Substitutions in a nanobody against the ribonuclease VapC

The target was the ribonuclease VapC from the Patescibacteria group, possibly a single domain of it. All structures and binding effects described here came from computer prediction, and none was measured at the bench.

Target sequence: MEKIVIDTDILINYWRGEVAPLSELLKQGAEGSLELVASPIMLFEFYSGLELESPASRERADLLFSQFFIQDVTPPIAKLAAQLVRKNKLEGKVGKLDVLIAATAMILGAKLLTENRRHFTLIPGVHFVE

Starting nanobody: DVQLVESGGGLVQAGGSLRVSCAASGRSISDYNMGWFRQAPGKEREFVAAILWFIDSAYYADSVKGRFTISRDSAKNTVYLQMNSLKPEDTAVYYCAANRKSSLNRFKRGLGLDYWGQGTQVTVSS

The predicted pose of the binder on its target:
Amino acid sequence: MEKIVIDTDILINYWRGEVAPLSELLKQGAEGSLELVASPIMLFEFYSGLELESPASRERADLLFSQFFIQDVTPPIAKLAAQLVRKNKLEGKVGKLDVLIAATAMILGAKLLTENRRHFTLIPGVHFVE
Amino acid sequence: DVQLVESGGGLVQAGGSLRVSCAASGRSISDYNMGWFRQAPGKEREFVAAILWFIDSAYYADSVKGRFTISRDSAKNTVYLQMNSLKPEDTAVYYCAANRKSSLNRFKRGLGLDYWGQGTQVTVSS
């Protein structure tokens, strides 16, 4: 089954009304034809937004994330991210959280859906959703 | 591994209430999606309620929404199902189930449910 890691910017755009591209993927995930993946990193980034101050907004966000498989940042993922930073001299060039998101996708054999591919172009081995 | 043991089933009159419990051992329930399924005689096992490992909100089958409440007590490593306004159609064996990190949709379909209790009988008389 295909796995797709959804970057935070896609989730934020969906939340604000830009239903594509995530709306079709949510339908496919509900049908069981693919698995949508999020990281606790994305939960941290998403729920820290000021739009999430109200309990109603947090409940709505909970419903959105209930549709995802939440992949922990495991030691293998953390060690891969560290290796990517070292081997490719990424310190100061790519955000550490982005490297962890990329490592998550790589460990899972998943594609990454993002609006900001440039954040990831220096990280070898990332496969994007077209 | 996590082991699940249900308790609290019994006979109750229609309109009554009952609380069933699922005691977990071996691992903390805070790491698992937890929920309840039920199986009436001659029917397939069906989803009743779930609570996901990272969410405080609960999710219910339409047939029990508004009448049943799932909750968890991490200190006691236990999940509860409070069943109110019981109907004869609620008569079933109630099973506690758990898995790790799946989406709600997969949980509701019974996909990847690695851990099940033995079940507890709930009988609602007319």

Residues are numbered sequentially along each chain, without an antibody numbering scheme. The starting nanobody gripped a helix and the following loop of the target. Its CDR2 laid Leu52, Trp53, Phe54, Ile55 and Tyr59 over target Leu43, Asp62, Leu63, Phe65, Ser66 and Ile70. CDR3 hydrogen-bonded to the backbone of target Ser66 and Ile70 and reached Ala30, Glu31 and Asp72. Each trial altered the parent sequence, the best design up to that point, and was compared with it.

Trial 1. Leu52His + Asp56Asn + Asn105Leu + Arg109Gln replaced residues that, respectively, rested on target Ser66, grazed Asp62, touched Ala30 and hydrogen-bonded to the Ala30 and Glu31 backbone. The variant was a poorer predicted binder and was dropped. It had no reliable pose, and no single substitution could be blamed.

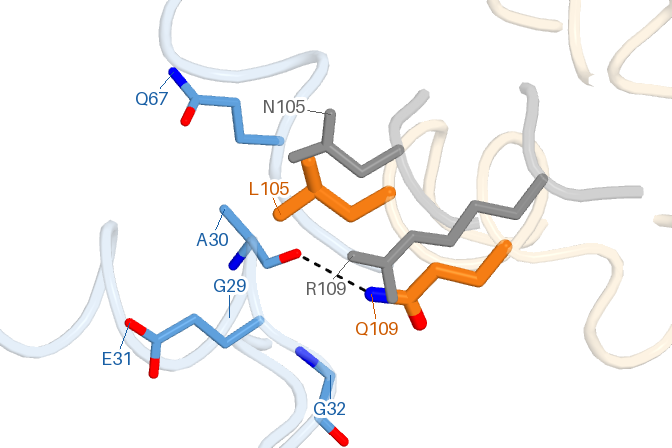
Asn105Leu and Arg109Gln near target Ala30, Glu31 and Gln67, with old side chains gray, new ones orange and target residues blue. Only one of the repeated predictions is pictured each time, with dashes for its possible hydrogen bonds; the text goes by what most predictions agree on, which may be fewer bonds.

Trial 2. In Lys101Asn + Asn105Ser, the lysine had lain against target Phe69, paired backbones with Ile70 and formed a salt bridge with Asp72, while the asparagine had touched Ala30. The calculation disfavored the pair. Its placement was uncertain; losing the charge pair may have mattered in this particular loop sequence.

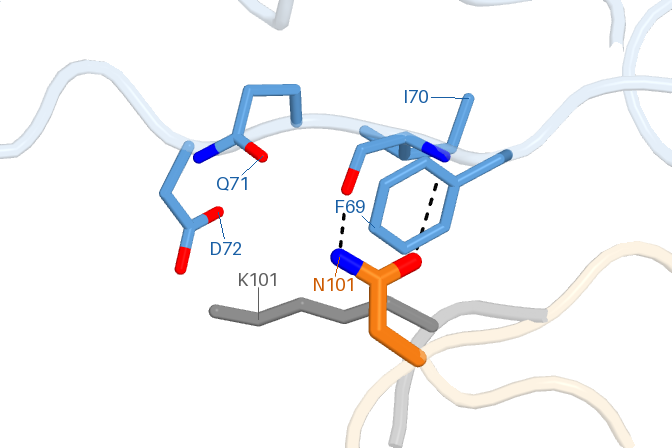
Lys101Asn beside target Phe69, Ile70 and Asp72.

Trial 3. Lys101Arg + Ser102Gly changed the same lysine and a serine that skimmed target Phe68 and Phe69. This design was predicted to bind more tightly and became the parent sequence. Arg101 kept the Phe69 contact, the Ile70 backbone bond and the Asp72 salt bridge, while Gly102 stayed marginal. Glycine may have eased the loop's turn, but the contacts did not explain the gain.

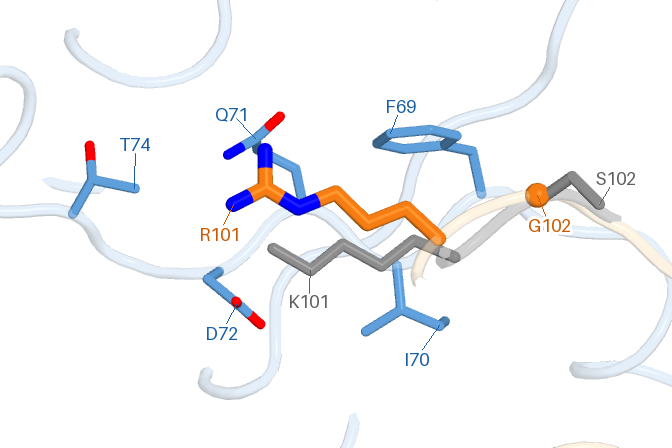
Lys101Arg and Ser102Gly with target Phe69, Ile70 and Asp72.

Trial 4. Leu104Val + Asn105Met altered a leucine that lay on target Ser66, sharing a backbone hydrogen bond with it, and the asparagine against Ala30. The calculation strongly disfavored the variant and could not place it reliably. Valine branches close to the main chain, which might have strained that bond.

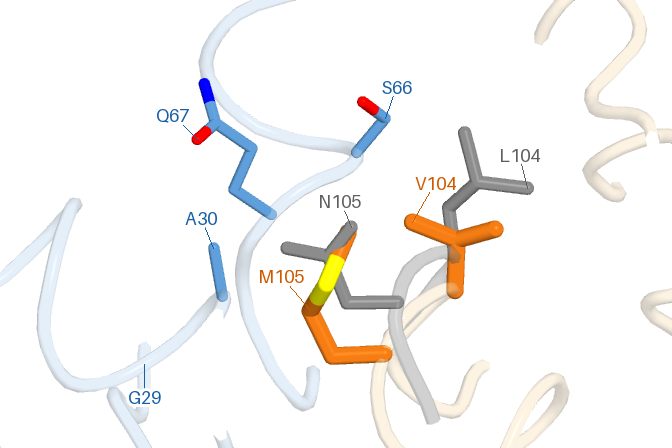
Leu104Val and Asn105Met near target Ala30, Ser66 and Gln67.

Trial 5. Phe54Tyr + Gly102Ser added a hydroxyl to the ring nestled against target Phe65 and Ile70, and restored the serine near Phe68 and Phe69. The result was a much poorer predicted binder, with no dependable pose. Since the starting design had accommodated Ser102, the likelier cause was a polar hydroxyl in a hydrophobic patch.

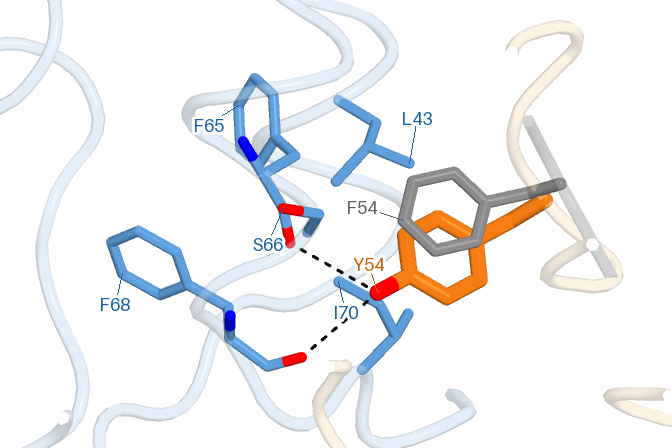
Phe54Tyr among target Leu43, Phe65 and Ile70.

Trial 6. Gly102Arg + Arg106Lys replaced the glycine brushing target Phe68 and Phe69 and an arginine salt-bridged to Glu35. Binding was predicted to be far weaker, and no clear arrangement emerged. Arginine may have crowded position 102, or lysine may have reached the glutamate less well.

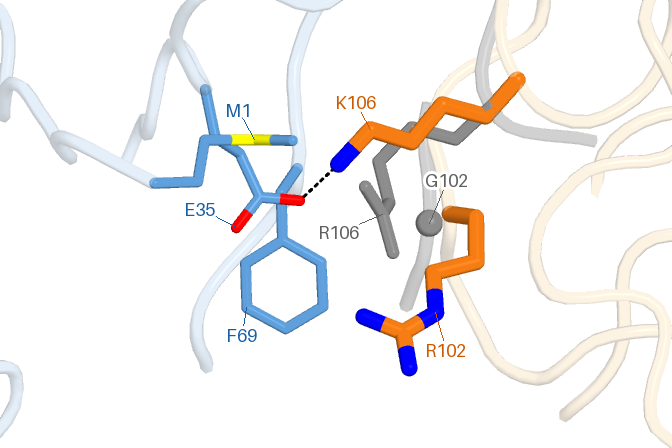
Gly102Arg and Arg106Lys beside target Met1, Glu35 and Phe69.

Trial 7. Ile55Thr + Arg100Phe + Arg101Tyr + Asn105Asp changed the isoleucine on target Asp62 and Ser66, both arginines near Asp72, and the asparagine on Ala30. The set was heavily disfavored by the calculation, which found no convincing pose. Removing positive charge while adding an aspartate probably suited this acidic surface badly.

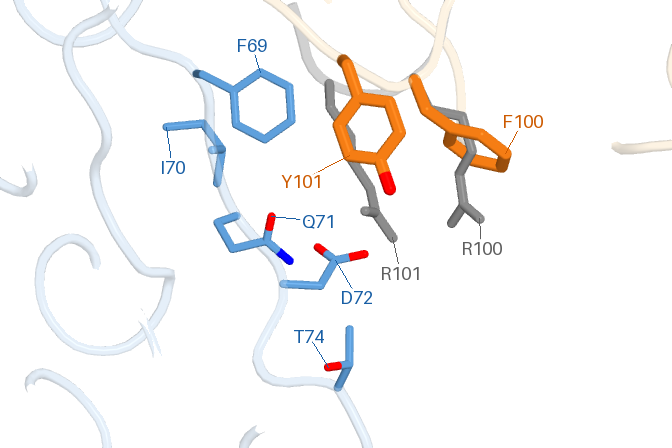
Arg100Phe and Arg101Tyr laid onto the parent's pose, near target Phe69, Ile70 and Asp72.

Trial 8. Phe54Glu + Tyr59Gly + Arg100Ser + Ser103Leu removed the ring on target Phe65 and Ile70, light contacts with the Asp62–Ser66 stretch and Asp72, and the serine against Gln67 and Phe68. The variant was predicted to bind much more weakly and did not dock reliably. Charged glutamate on a hydrophobic patch was one plausible cause.

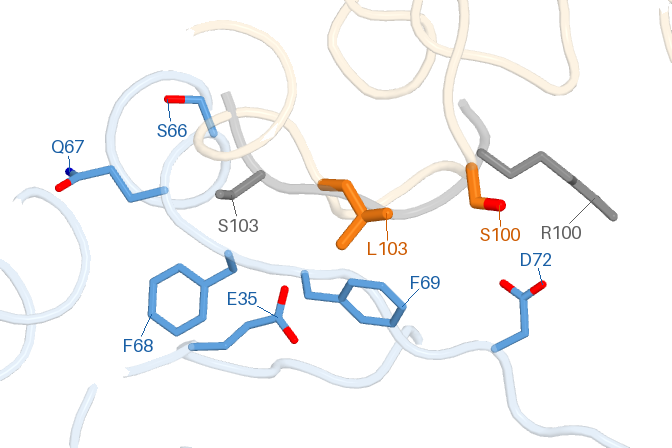
Ser103Leu and Arg100Ser laid onto the parent's pose, near target Gln67, Phe68 and Asp72.

Trial 9. Ser103Tyr + Leu104Thr replaced the serine against target Gln67 and Phe68 and the leucine anchored on Ser66. These made a far poorer predicted binder, of uncertain orientation. Tyrosine may have been too bulky, and threonine branches near the backbone just as valine does.

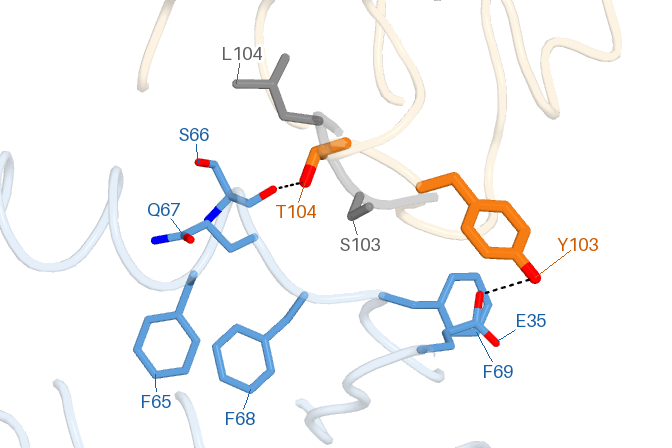
Ser103Tyr and Leu104Thr with target Ser66, Gln67 and Phe68.

Trial 10. Arg101Trp + Ser103Phe + Arg106Thr + Arg109Val replaced the serine on target Gln67 and Phe68 and the arginines bonded to Asp72, Glu35 and the Glu31 backbone. The calculation disfavored this by a wide margin, leaving the pose unresolved. Lost charge and added bulk could both have contributed.

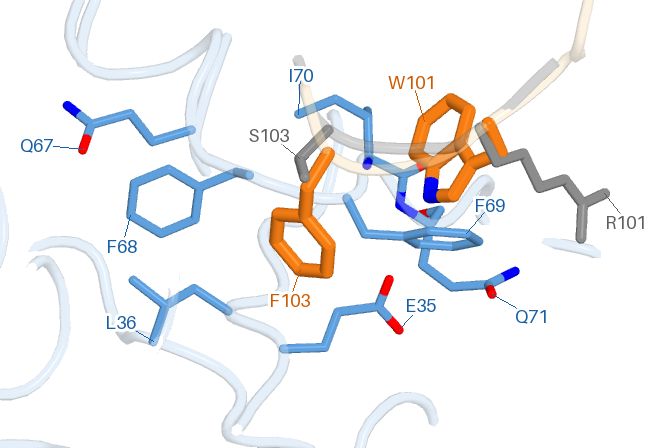
Arg101Trp and Ser103Phe laid onto the parent's pose, near target Gln67, Phe68 and Phe69.

Trial 11. Leu52Arg + Phe54Ile + Gly102Leu + Leu104Asn changed both leucines on target Ser66, the ring on Phe65 and Ile70, and the glycine near Phe68 and Phe69. Predicted binding weakened sharply, with no trustworthy complex. Polar replacements for the leucines may have spoiled the packing around Ser66.

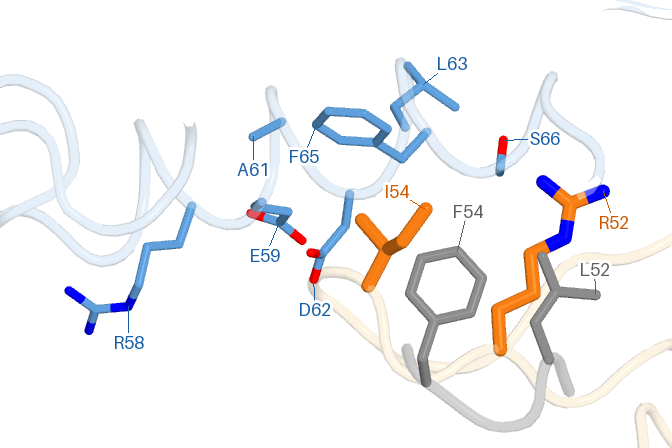
Phe54Ile and Leu52Arg laid onto the parent's pose, near target Asp62, Phe65 and Ser66.

Trial 12. Arg101Lys + Ser103Asp altered the arginine paired with target Asp72 and the serine on Gln67 and Phe68. The variant was a much poorer predicted binder and could not be positioned reliably. Lys101 had formed the salt bridge in the starting design, so suspicion fell on Asp103, a charge that would be costly to bury.

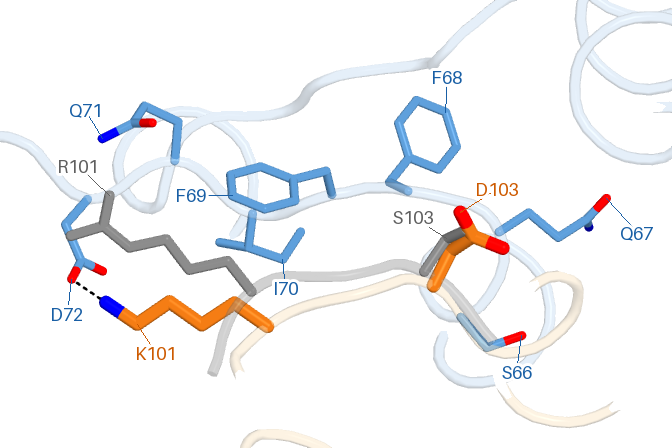
Arg101Lys and Ser103Asp beside target Gln67, Phe68 and Asp72.

Trial 13. Ser30Asn + Arg101Asn + Ser103Pro + Asn105Ser changed a CDR1 serine with no lasting target contact, the arginine on target Phe69, Ile70 and Asp72, the serine on Gln67 and Phe68, and the asparagine on Ala30. The calculation favored the set, and it became the parent sequence. Asn101 gave up the salt bridge but lay against Phe69 and Ile70, hydrogen-bonding to the Ile70 backbone. Pro103 kept the serine's contacts, and Ser105 only grazed Ala30. Binder Ser57 gained hydrogen bonds to target Asp62, while Arg109 lost its bond to Glu31. Asn101 and Ser105 had fared worse in trial 2, so context evidently mattered; perhaps Gly102 and the rigid proline shaped the loop to suit them.

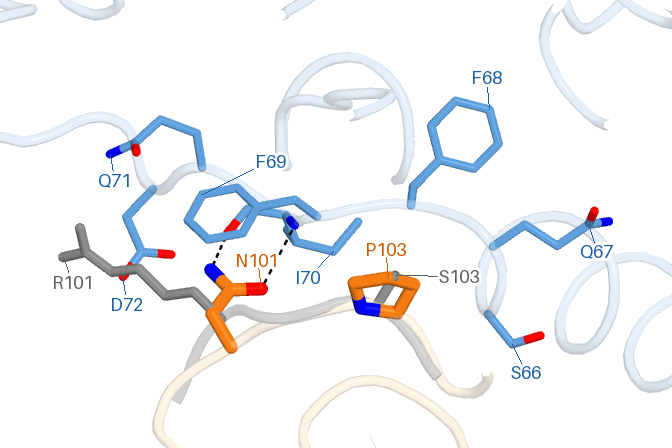
Arg101Asn and Ser103Pro with target Gln67, Phe68, Phe69 and Ile70.

Trial 14. Ser57Phe + Ser105Asn replaced the serine hydrogen-bonded to target Asp62 and the one skimming Ala30. The pair was predicted to bind far more weakly, without a credible pose. Earlier parents had carried Asn105, which pointed toward Phe57, a large ring with no hydroxyl to offer the aspartate.

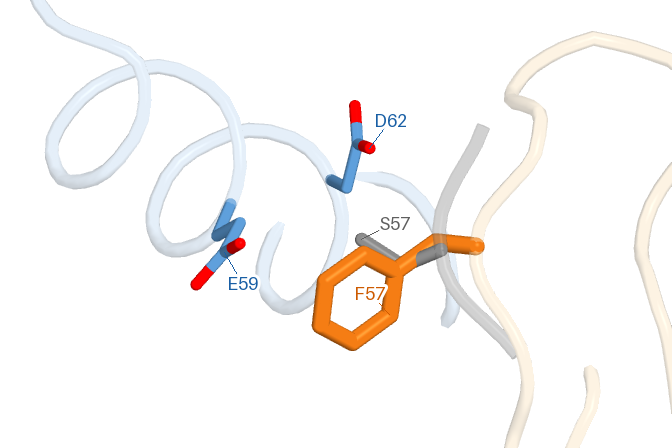
Ser57Phe laid onto the parent's pose, near target Glu59 and Asp62.

Trial 15. Ile29Val + Leu52Phe changed a CDR1 isoleucine with no persistent target contact and the leucine on target Ser66. This was a much better predicted binder and became the parent sequence. Phe52 still rested on Ser66, and Val29 made no steady contact. Elsewhere, binder Ser105 gained a hydrogen bond to target Gln67, and Arg106 settled against Ala30 and bonded to the Glu31 backbone. The larger ring may have filled space and steadied CDR3, although its effect was not separated from the valine's.

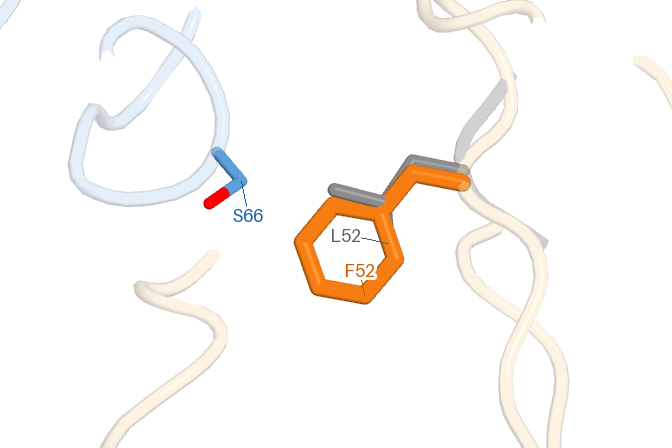
Leu52Phe against target Ser66.

Trial 16. Phe52His + Ser57Asp + Asn101Asp + Leu104Phe replaced both hydrophobic residues on target Ser66, the serine bonded to Asp62 and the asparagine bonded to Ile70. The calculation strongly disfavored them and gave no firm placement. The new aspartates may have been repelled by target Asp62 and Asp72.

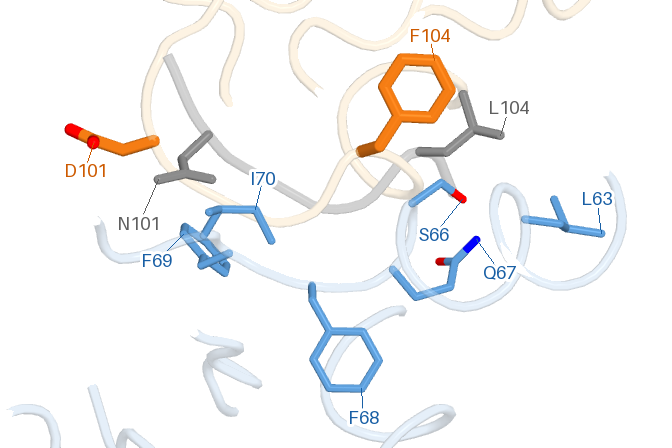
Leu104Phe and Asn101Asp laid onto the parent's pose, near target Ser66, Phe69 and Ile70.

Trial 17. Phe52Ser + Ser57Asn removed the ring on target Ser66 and the hydroxyl beside Asp62. The variant was predicted to bind much more weakly, and its pose was undetermined. Ser52 probably left a gap, while Asn57 may have fitted the aspartate less neatly.

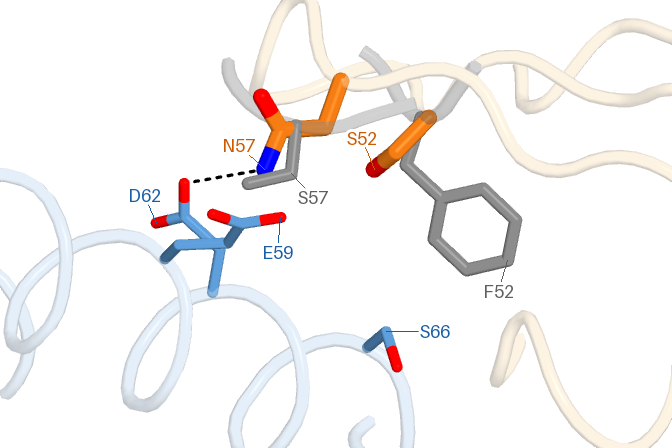
Ser57Asn and Phe52Ser near target Glu59, Asp62 and Ser66.

The best design came from trial 15. It carried Ile29Val + Ser30Asn + Leu52Phe + Lys101Asn + Ser102Gly + Ser103Pro + Asn105Ser and was a far better predicted binder than the start, with a confidently modelled interface.

Final nanobody: DVQLVESGGGLVQAGGSLRVSCAASGRSVNDYNMGWFRQAPGKEREFVAAIFWFIDSAYYADSVKGRFTISRDSAKNTVYLQMNSLKPEDTAVYYCAANRNGPLSRFKRGLGLDYWGQGTQVTVSS

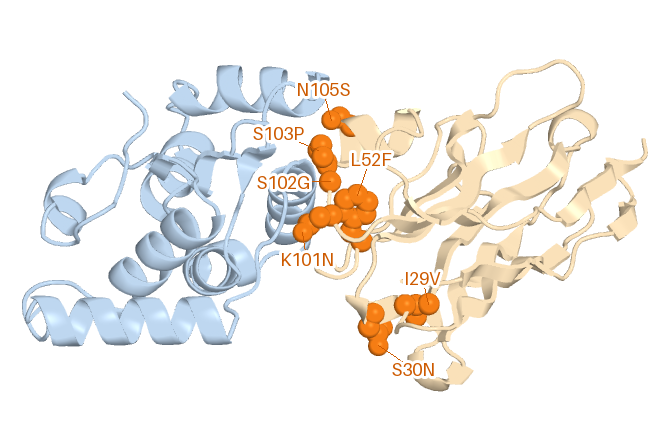
The final complex, with the target pale blue, the binder pale orange and side chains that differ from the start as orange spheres.

Because substitutions always came in groups, individual preferences remain inferences. In CDR2, the predictions favored hydrophobic cover: Phe52 and Ile55 over target Ser66, Phe54 on Phe65 and Ile70, and Trp53 on Ile70. Beside these, a small hydroxyl-bearing Ser57 and the backbone of Asp56 bonded to target Asp62.

In CDR3, they favored a compact Asn101–Gly102–Pro103 stretch along target Gln67 to Ile70, Leu104 pairing backbones with Ser66, and Ser105 bonding to Gln67. Arginines held the edges, with Arg100 forming a salt bridge to target Asp72, and Arg106 and Arg109 bonding to the Glu31 and Ala30 backbone. The predictions argued against polar groups at binder positions 52 and 54, bulk at 57, 102 and 103, replacing Leu104, and adding negative charge against this acidic surface.